Designing a nanobody against a LytTR family transcriptional regulator

The target was a LytTR family transcriptional regulator from Bacteroidota, and the sequence used may represent just one domain of the protein. The binder was a nanobody, a single antibody domain whose binding loops are called CDR1, CDR2 and CDR3. All structures and binding outcomes described here were computed, and none was measured in an experiment.

Target sequence: MEESPNNTLKPIVLKTSVGFIFYDYIEVIMCCADGNNTIVFTTLKESSVKILHRISYIEKKYQNEKFLRCHKSYMINLVYLEKLLVKTHQAQLKGGYTVPLSNDCWRKLRNLTETSI

Starting nanobody: QVQLVETGGGLVQTGGSLRLSCKASGRTGGIYAMGWFRQAPGKERDFVAKIQVLTDITTYADSVKGRFTISRDNASNMVYLLMNNLKPEDTAVYYCAALLNVYGWLDRPEEASYWGQGTQVTVSS

Predicted structure:
Amino acid sequence: MEESPNNTLKPIVLKTSVGFIFYDYIEVIMCCADGNNTIVFTTLKESSVKILHRISYIEKKYQNEKFLRCHKSYMINLVYLEKLLVKTHQAQLKGGYTVPLSNDCWRKLRNLTETSI
Amino acid sequence: QVQLVETGGGLVQTGGSLRLSCKASGRTGGIYAMGWFRQAPGKERDFVAKIQVLTDITTYADSVKGRFTISRDNASNMVYLLMNNLKPEDTAVYYCAALLNVYGWLDRPEEASYWGQGTQVTVSS
Repeated sequence: MEESPNNTLKPIVLKTSVGFIFYDYIEVIMCCADGNNTIVFTTLKESSVKILHRISYIEKKYQNEKFLRCHKSYMINLVYLEKLLVKTHQAQLKGGYTVPLSNDCWRKLRNLTETSI
Repeated sequence: QVQLVETGGGLVQTGGSLRLSCKASGRTGGIYAMGWFRQAPGKERDFVAKIQVLTDITTYADSVKGRFTISRDNASNMVYLLMNNLKPEDTAVYYCAALLNVYGWLDRPEEASYWGQGTQVTVSS
């Protein structure tokens, strides 16, 4: 039985060095690869947490339509997308984060913003 | 401007199958999600299925899970709804919808940026 890709009522459960942490998808701003681990940046008081999984594992397990693997080392939550930086091909997110975009993701996101009116 | 044209509706017996197609044309590069809604006589337009075009992640209404499959052809700007094991309750006008807003979900009709004109699906007993 295929699970719904966007199961919005289920928490995102991630392994940390001291246990497991539970997030709603809206609480996650972005993820950054850190070797075999992932740094997850959140809207919560503890704004970043080290997760004992590769970013690719998180991407595959939690296929939320708002999560975009925009670069080999970054996954962003599109809800927090603020601007695209033309000179550097970067995305700027709410909370002050700036992340690189692969060439493919740059083109896709630019197209969305240029025709979105 | 985006235009959406549905095809593939018709009359089918209970238990049968149909495949609906939606062709998007115009300035389609801004489309974030495409999907299908349906409207039975005297009822509101209800969500059926959607596909997010950056990742191809799909979402279905509970009433159609396991019976309907949404897919798309990236090269042709086509979205398909394969409807299997049709029931009389599936009788409705089916509308293709597109969302050009990356912040939206295309789960409710008010979120759609563009609509097709609809195609009738009738499932006989």

Residues are numbered sequentially along each chain, with no antibody numbering scheme. The site on the target included a polar loop made of Gln63, Asn64, Glu65 and Lys66, followed by Phe67 and Leu68 in a strand. Leu78, Val79 and Leu81 contributed a hydrophobic stretch of loop, a helix supplied Lys108, Leu109, Asn111 and Leu112, and Thr115 and Ile117 lay in the tail beyond it. The starting nanobody was modelled against this surface with all three CDRs in contact. Each trial edited the nanobody and was compared with the best design so far, which at first was the starting sequence.

1. G30D replaced a CDR1 glycine whose backbone was hydrogen bonded to the target's Thr115. The variant was predicted to bind more weakly, and the edit was dropped. It could not be placed on the target with confidence, so there were no new contacts to examine. Glycine allows backbone angles that other residues find costly and takes up very little room. Aspartate may have distorted the loop or crowded a close approach to the target's tail.

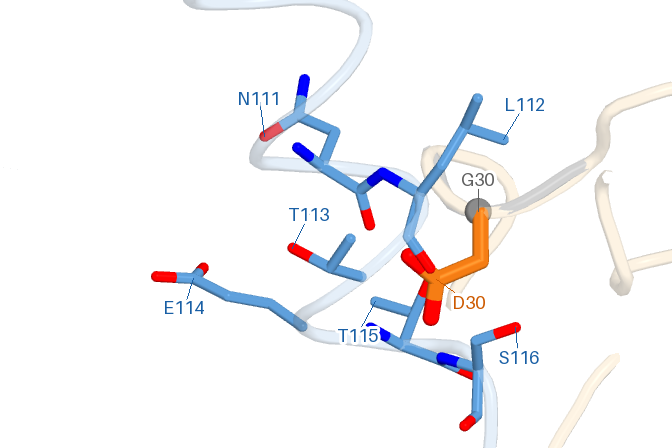
The G30D edit near the target's Leu112, Glu114 and Thr115, with the old side chain in gray, the new one in orange and target residues in blue. The close-ups each come from a single predicted structure, whose polar contacts are dashed; the text follows the consensus of the predictions, so the two can differ.

2. R27Q and T59P were made together. In CDR1, Arg27 had only grazed the target's Thr115, while Thr59 in CDR2 had made light contact with the target's Asn6 and Glu65. Predicted binding was reduced, and neither edit was kept. No reliable arrangement of the complex emerged. Proline restricts the backbone and removes its hydrogen bond donor, and glutamine gives up arginine's charge, but this trial could not tell which change mattered.

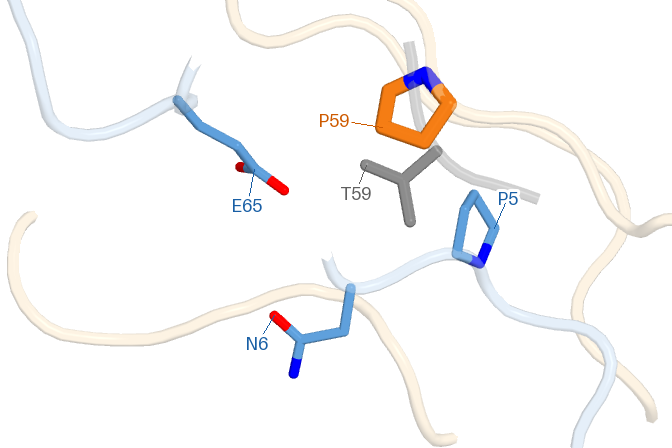
The T59P edit with the target's Pro5, Asn6 and Glu65.

3. T55F put an aromatic ring in place of a small CDR2 threonine that brushed the target's Phe67 and Leu68. Computed binding went down, so the threonine stayed. The position of the variant on the target was uncertain. Hydrophobic neighbours can make a larger hydrophobic residue look attractive, but a light contact does not imply an empty pocket, and there may have been no room for the ring.

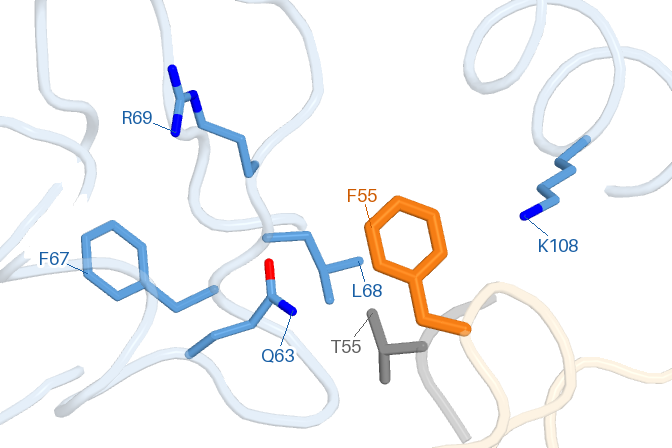
The T55F edit beside the target's Phe67, Leu68 and Lys108.

4. L54M changed a CDR2 leucine that rested against the target's Leu68, Lys108 and Leu112, between the strand and the helix. Predicted affinity fell and the edit was discarded. The prediction did not settle on a trustworthy complex. Methionine is hydrophobic and similar in size to leucine, but it is unbranched and more flexible, so the result suggested that this patch was sensitive to shape as well as to hydrophobicity.

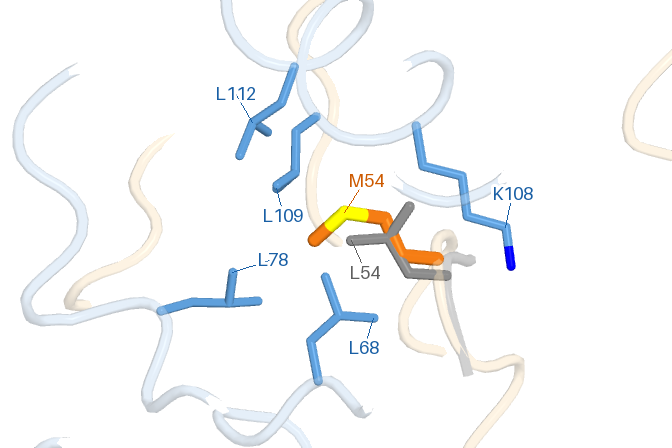
The L54M edit among the target's Leu68, Leu78, Lys108, Leu109 and Leu112.

5. L54W substituted tryptophan for the same leucine, in its seat on the target's Leu68, Lys108 and Leu112. This variant was also predicted to bind more weakly than the starting design, which remained the best design so far. Again its binding geometry was unresolved. With both a flexible chain and a broad ring faring worse, the likely explanation was that leucine's compact, branched shape suited the available space.

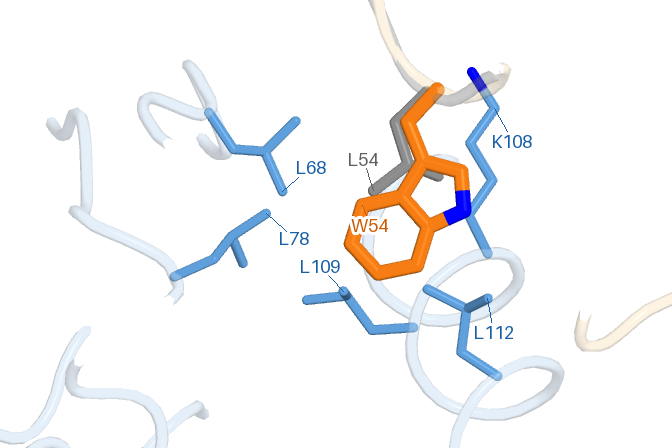
The L54W edit among the target's Leu68, Leu78, Lys108, Leu109 and Leu112.

6. E111N removed a negative charge from CDR3, where the nanobody's Glu111 had no persistent contact with the target. Predicted binding was improved, and this variant became the best design so far. The new asparagine had no lasting contact either, so the contacts did not explain the gain. An indirect effect on the loop's conformation or the nanobody's charge was possible.

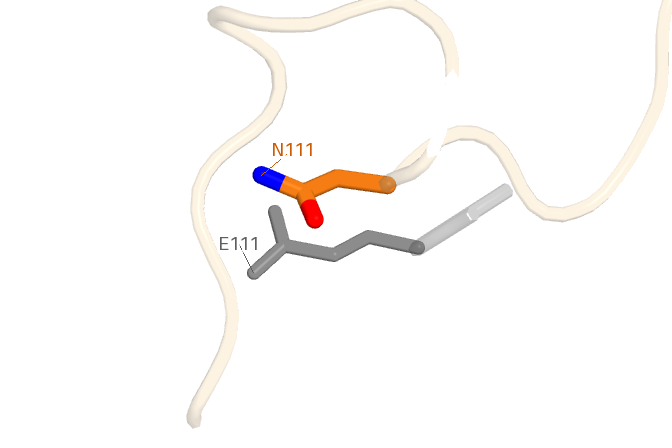
The E111N edit in the nanobody, with no target residue close enough to be drawn.

7. R27Q was now made alone, on the design carrying E111N. The nanobody's Arg27 had only a glancing contact with the target's Thr115. Predicted affinity fell sharply, and arginine was retained. The variant had no dependable placement on the target. So slight a contact could hardly account for the loss, and the arginine may instead have supported the shape of CDR1 or contributed useful charge. This edit might also have been enough to explain trial 2, leaving the effect of proline there unknown.

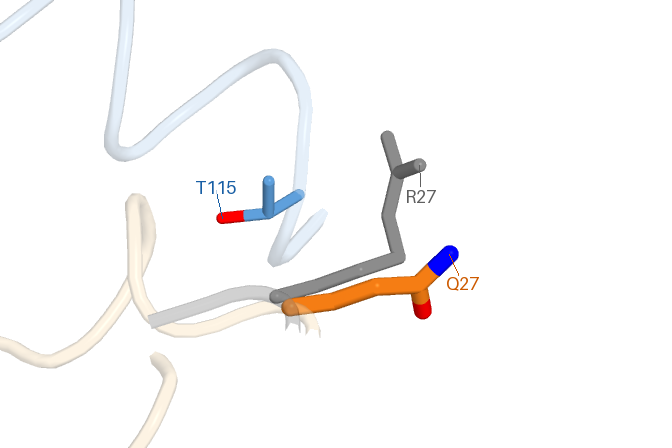
The R27Q edit near the target's Thr115.

8. I57F enlarged a CDR2 isoleucine that, in the best design so far, packed only against the target's Gln63. The variant was predicted to bind more tightly and was carried forward. The phenylalanine lay against the target's Gln63, Asn64 and Glu65. Over in CDR3, Tyr103 gained packing on the target's Leu81, and Trp105 picked up the target's Val79 while losing Tyr25. A flat ring can rest on the backbone and side-chain carbons of a polar loop, and this broader coverage probably helped.

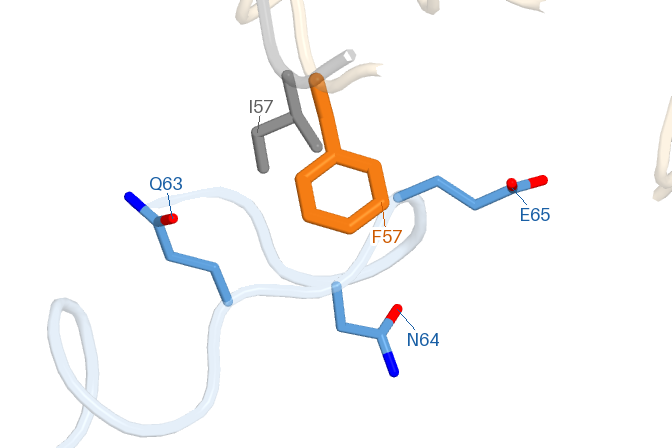
The I57F edit against the target's Gln63, Asn64 and Glu65.

9. F57Q exchanged that ring, which spanned the target's Gln63, Asn64 and Glu65, for a polar amide. Computed binding went down steeply, so phenylalanine stayed. No convincing model of the bound variant was obtained. Although glutamine might seem a natural partner for a polar loop, it is flexible and readily satisfied by water. The comparison of isoleucine, phenylalanine and glutamine suggested that this position benefited most from a broad nonpolar face.

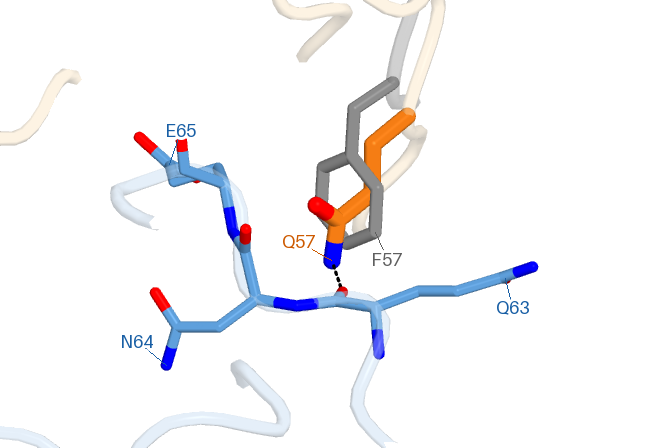
The F57Q edit against the target's Gln63, Asn64 and Glu65.

10. T59S removed a methyl group from the CDR2 threonine at the fringe of the target's Glu65. Predicted binding was essentially unchanged, and the edit was not adopted. Serine made no consistent contact with the target. The methyl group and its marginal contact therefore appeared to contribute little.

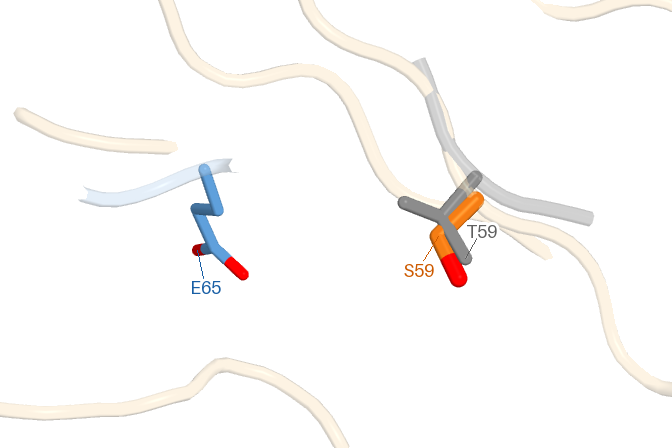
The T59S edit near the target's Glu65.

11. Y32E replaced a CDR1 tyrosine that hydrogen bonded to the backbone of the target's Glu65 and packed against its Leu78 and Leu112. The variant was predicted to bind much more weakly and was set aside. How it would sit on the target was unclear. Glutamate lacks both the ring and the hydroxyl donor, and it would probably have brought a negative charge close to the leucines, a poor environment for it.

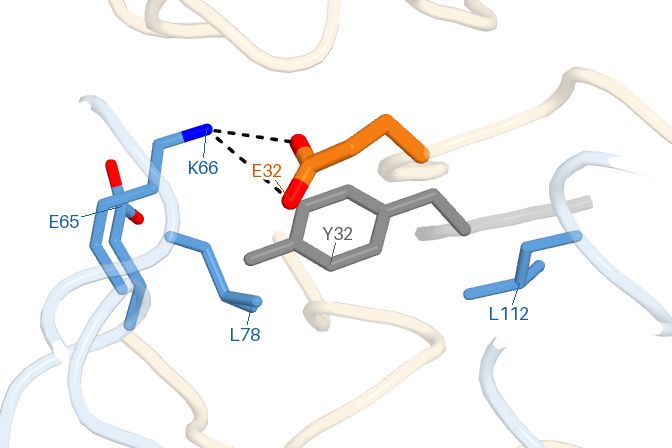
The Y32E edit with the target's Glu65, Lys66, Leu78 and Leu112.

12. L100N and Y103K were combined in CDR3. Leu100 had no regular contact with the target, whereas Tyr103 packed on the target's Val79 and Leu81 and hydrogen bonded to the Leu81 backbone. Predicted affinity rose, and both edits entered the best design so far. Asn100 likewise stayed out of steady contact, and Lys103 reproduced the tyrosine's interactions. Lysine has a hydrocarbon stem that can pack and an amino group that can donate hydrogen bonds, which may be why it could stand in. The preserved contacts did not explain the improvement, and neither edit could be credited alone.

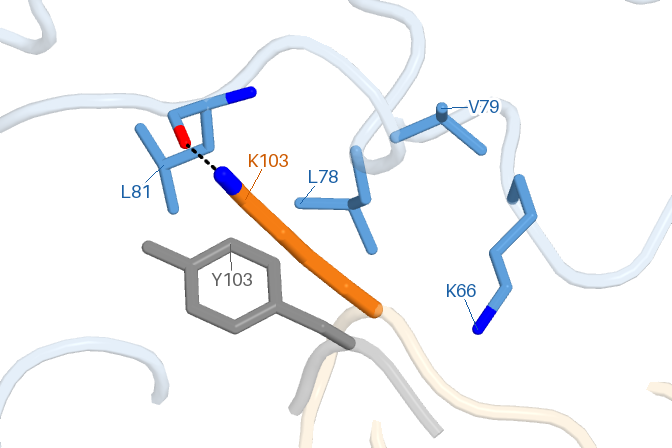
The Y103K edit beside the target's Lys66, Leu78, Val79 and Leu81.

13. L54K and W105R introduced positive charges into CDR2 and CDR3. Leu54 had packed on the target's Leu68, Lys108 and Leu112, and Trp105 on its Ser4, Lys66 and Val79. Predicted binding was greatly reduced, and both edits were rejected. The complex could not be modelled with any assurance. Each edit traded a hydrophobic side chain for a positive one near a target lysine, so lost packing and repulsion were plausible at either position, though their shares could not be separated.

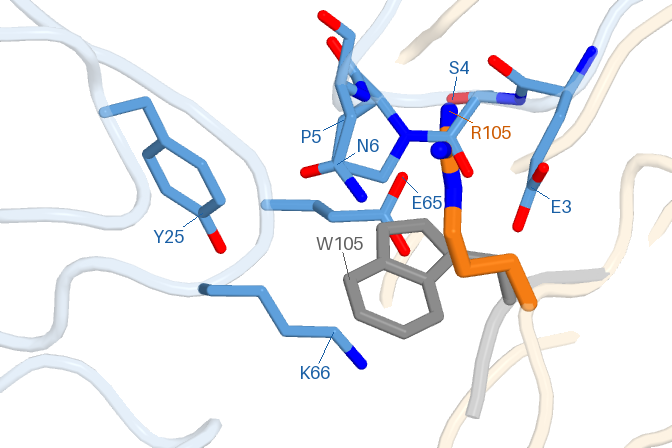
The W105R edit with the target's Ser4, Asn6, Tyr25, Glu65 and Lys66.

14. Y32W put a larger aromatic residue in CDR1. At this stage Tyr32 hydrogen bonded to the target's Lys66 as well as the Glu65 backbone, and it packed on the target's Leu78 and Leu112. Computed binding dropped by a large margin, and tyrosine was kept. Tryptophan still packed on the leucines but lost the hydrogen bonds. Elsewhere, the nanobody's Asn100 gained a backbone hydrogen bond to the target's Ser116, while its Lys103 stopped packing on the target's Leu81. Hydrophobic contact alone seemed insufficient, pointing to a role for the tyrosine hydroxyl.

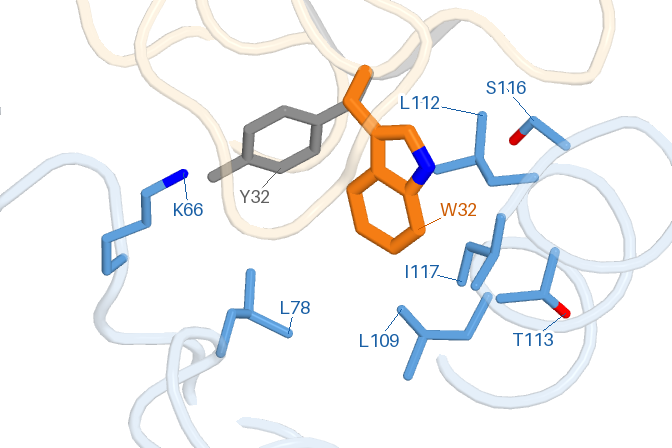
The Y32W edit with the target's Lys66, Leu78, Leu112 and Ser116.

15. Y32H offered a smaller, polar ring in place of the tyrosine that linked the target's Glu65 and Lys66 with its Leu78 and Leu112. Predicted affinity fell a long way, and the best design so far stood. The variant's location on the target remained doubtful. Histidine can form hydrogen bonds, but it is shorter and less hydrophobic. Taken together, the substitutions here suggested that only tyrosine, of the residues tried, could both cover the leucines and reach the loop with a well-placed donor.

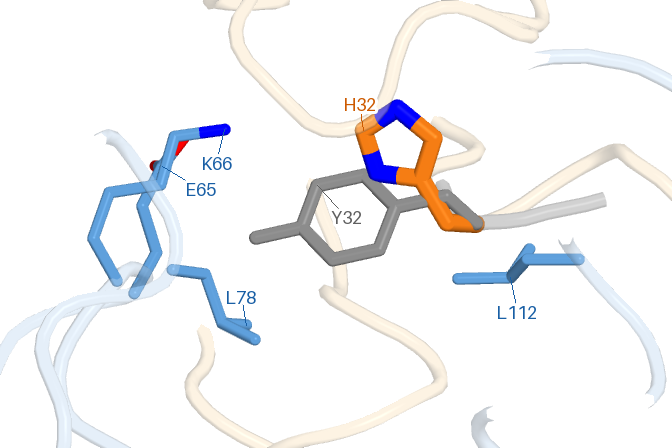
The Y32H edit with the target's Glu65, Lys66, Leu78 and Leu112.

16. M34T shortened a CDR1 methionine that had no sustained contact with the target. The variant was predicted to bind more tightly and became the best design so far. Threonine did not engage the target either, but the nanobody's Val53 now packed on the target's Leu112, and its Lys103 lost packing on the target's Leu81. This position usually faces into the nanobody's core, so a smaller residue may have let the loops settle differently, although the contacts did not establish a cause.

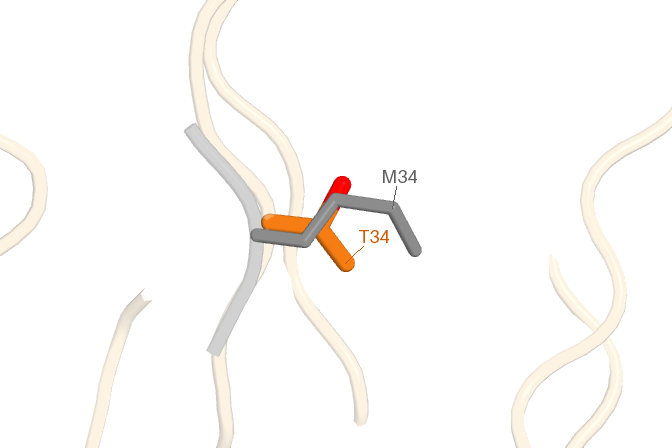
The M34T edit in the nanobody, with no target residue near enough to be drawn.

17. G29A and K50R were made together. Gly29 in CDR1 skimmed the target's Asn111, Leu112 and Thr115, and Lys50 in CDR2 formed a salt bridge with the target's Glu65. Predicted binding stayed about the same, and the pair was not carried forward. Ala29 lightly touched the target's Asn111 and Leu112, while Arg50 kept the salt bridge and also packed against Glu65. The nanobody's Tyr32 regained a hydrogen bond to the target's Lys66. Either positive residue seemed able to partner the glutamate, though opposing effects of the two edits could not be excluded.

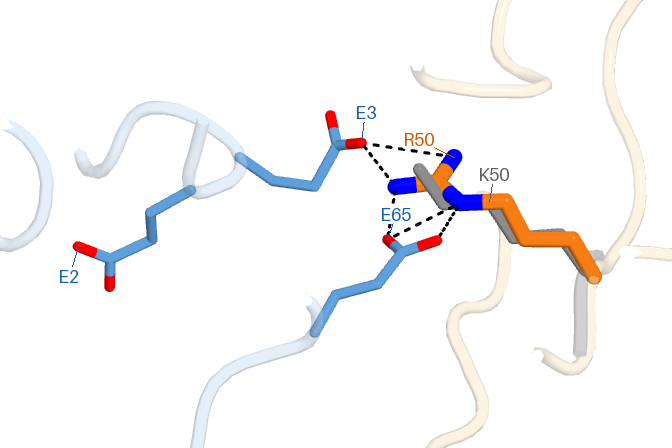
The K50R edit with the target's Glu2, Glu3 and Glu65.

The best design overall came from trial 16 and carried M34T, I57F, L100N, Y103K and E111N. It was predicted to bind much more tightly than the starting nanobody, and its interface was modelled with confidence.

Final nanobody: QVQLVETGGGLVQTGGSLRLSCKASGRTGGIYATGWFRQAPGKERDFVAKIQVLTDFTTYADSVKGRFTISRDNASNMVYLLMNNLKPEDTAVYYCAALNNVKGWLDRPENASYWGQGTQVTVSS

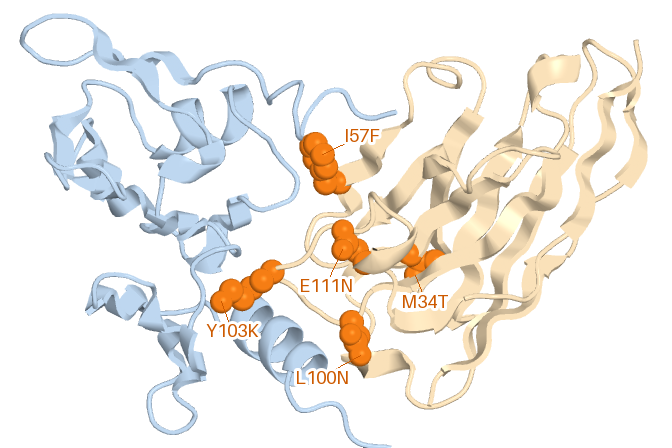
The whole final complex, with the target in pale blue, the nanobody in pale orange and the side chains that differ from the start as orange spheres.

The predictions favored a binder that gripped the target's loop from Gln63 to Lys66 while covering the leucines nearby. The target's Glu65 took a salt bridge from a positive side chain at nanobody position 50, and its backbone was hydrogen bonded to the nanobody's Tyr32 and Gln52. The backbone of the nanobody's Val102 and Gly104 bonded to the target's Lys66. The clearest side-chain preferences were tyrosine at 32, for its ring and hydroxyl together, leucine at 54, for its fit between strand and helix, and phenylalanine at 57, for its flat face against the polar loop.

Around this centre, the favored design kept Gly30 close to the target's Thr115 and Trp105 against the target's Lys66 and Val79. Position 103 appeared to suit a long side chain able to pack on the target's Val79 and reach the Leu81 backbone, whether tyrosine or lysine. The predictions argued against replacing Tyr32 or Leu54 even with similar residues, adding bulk at 55, putting aspartate at 30 or glutamine at 27 or 57, and placing positive charges at 54 and 105 together. They also favored Thr34 and Asn111 in the nanobody, neither of which steadily touched the target, so residues behind the interface deserved attention too.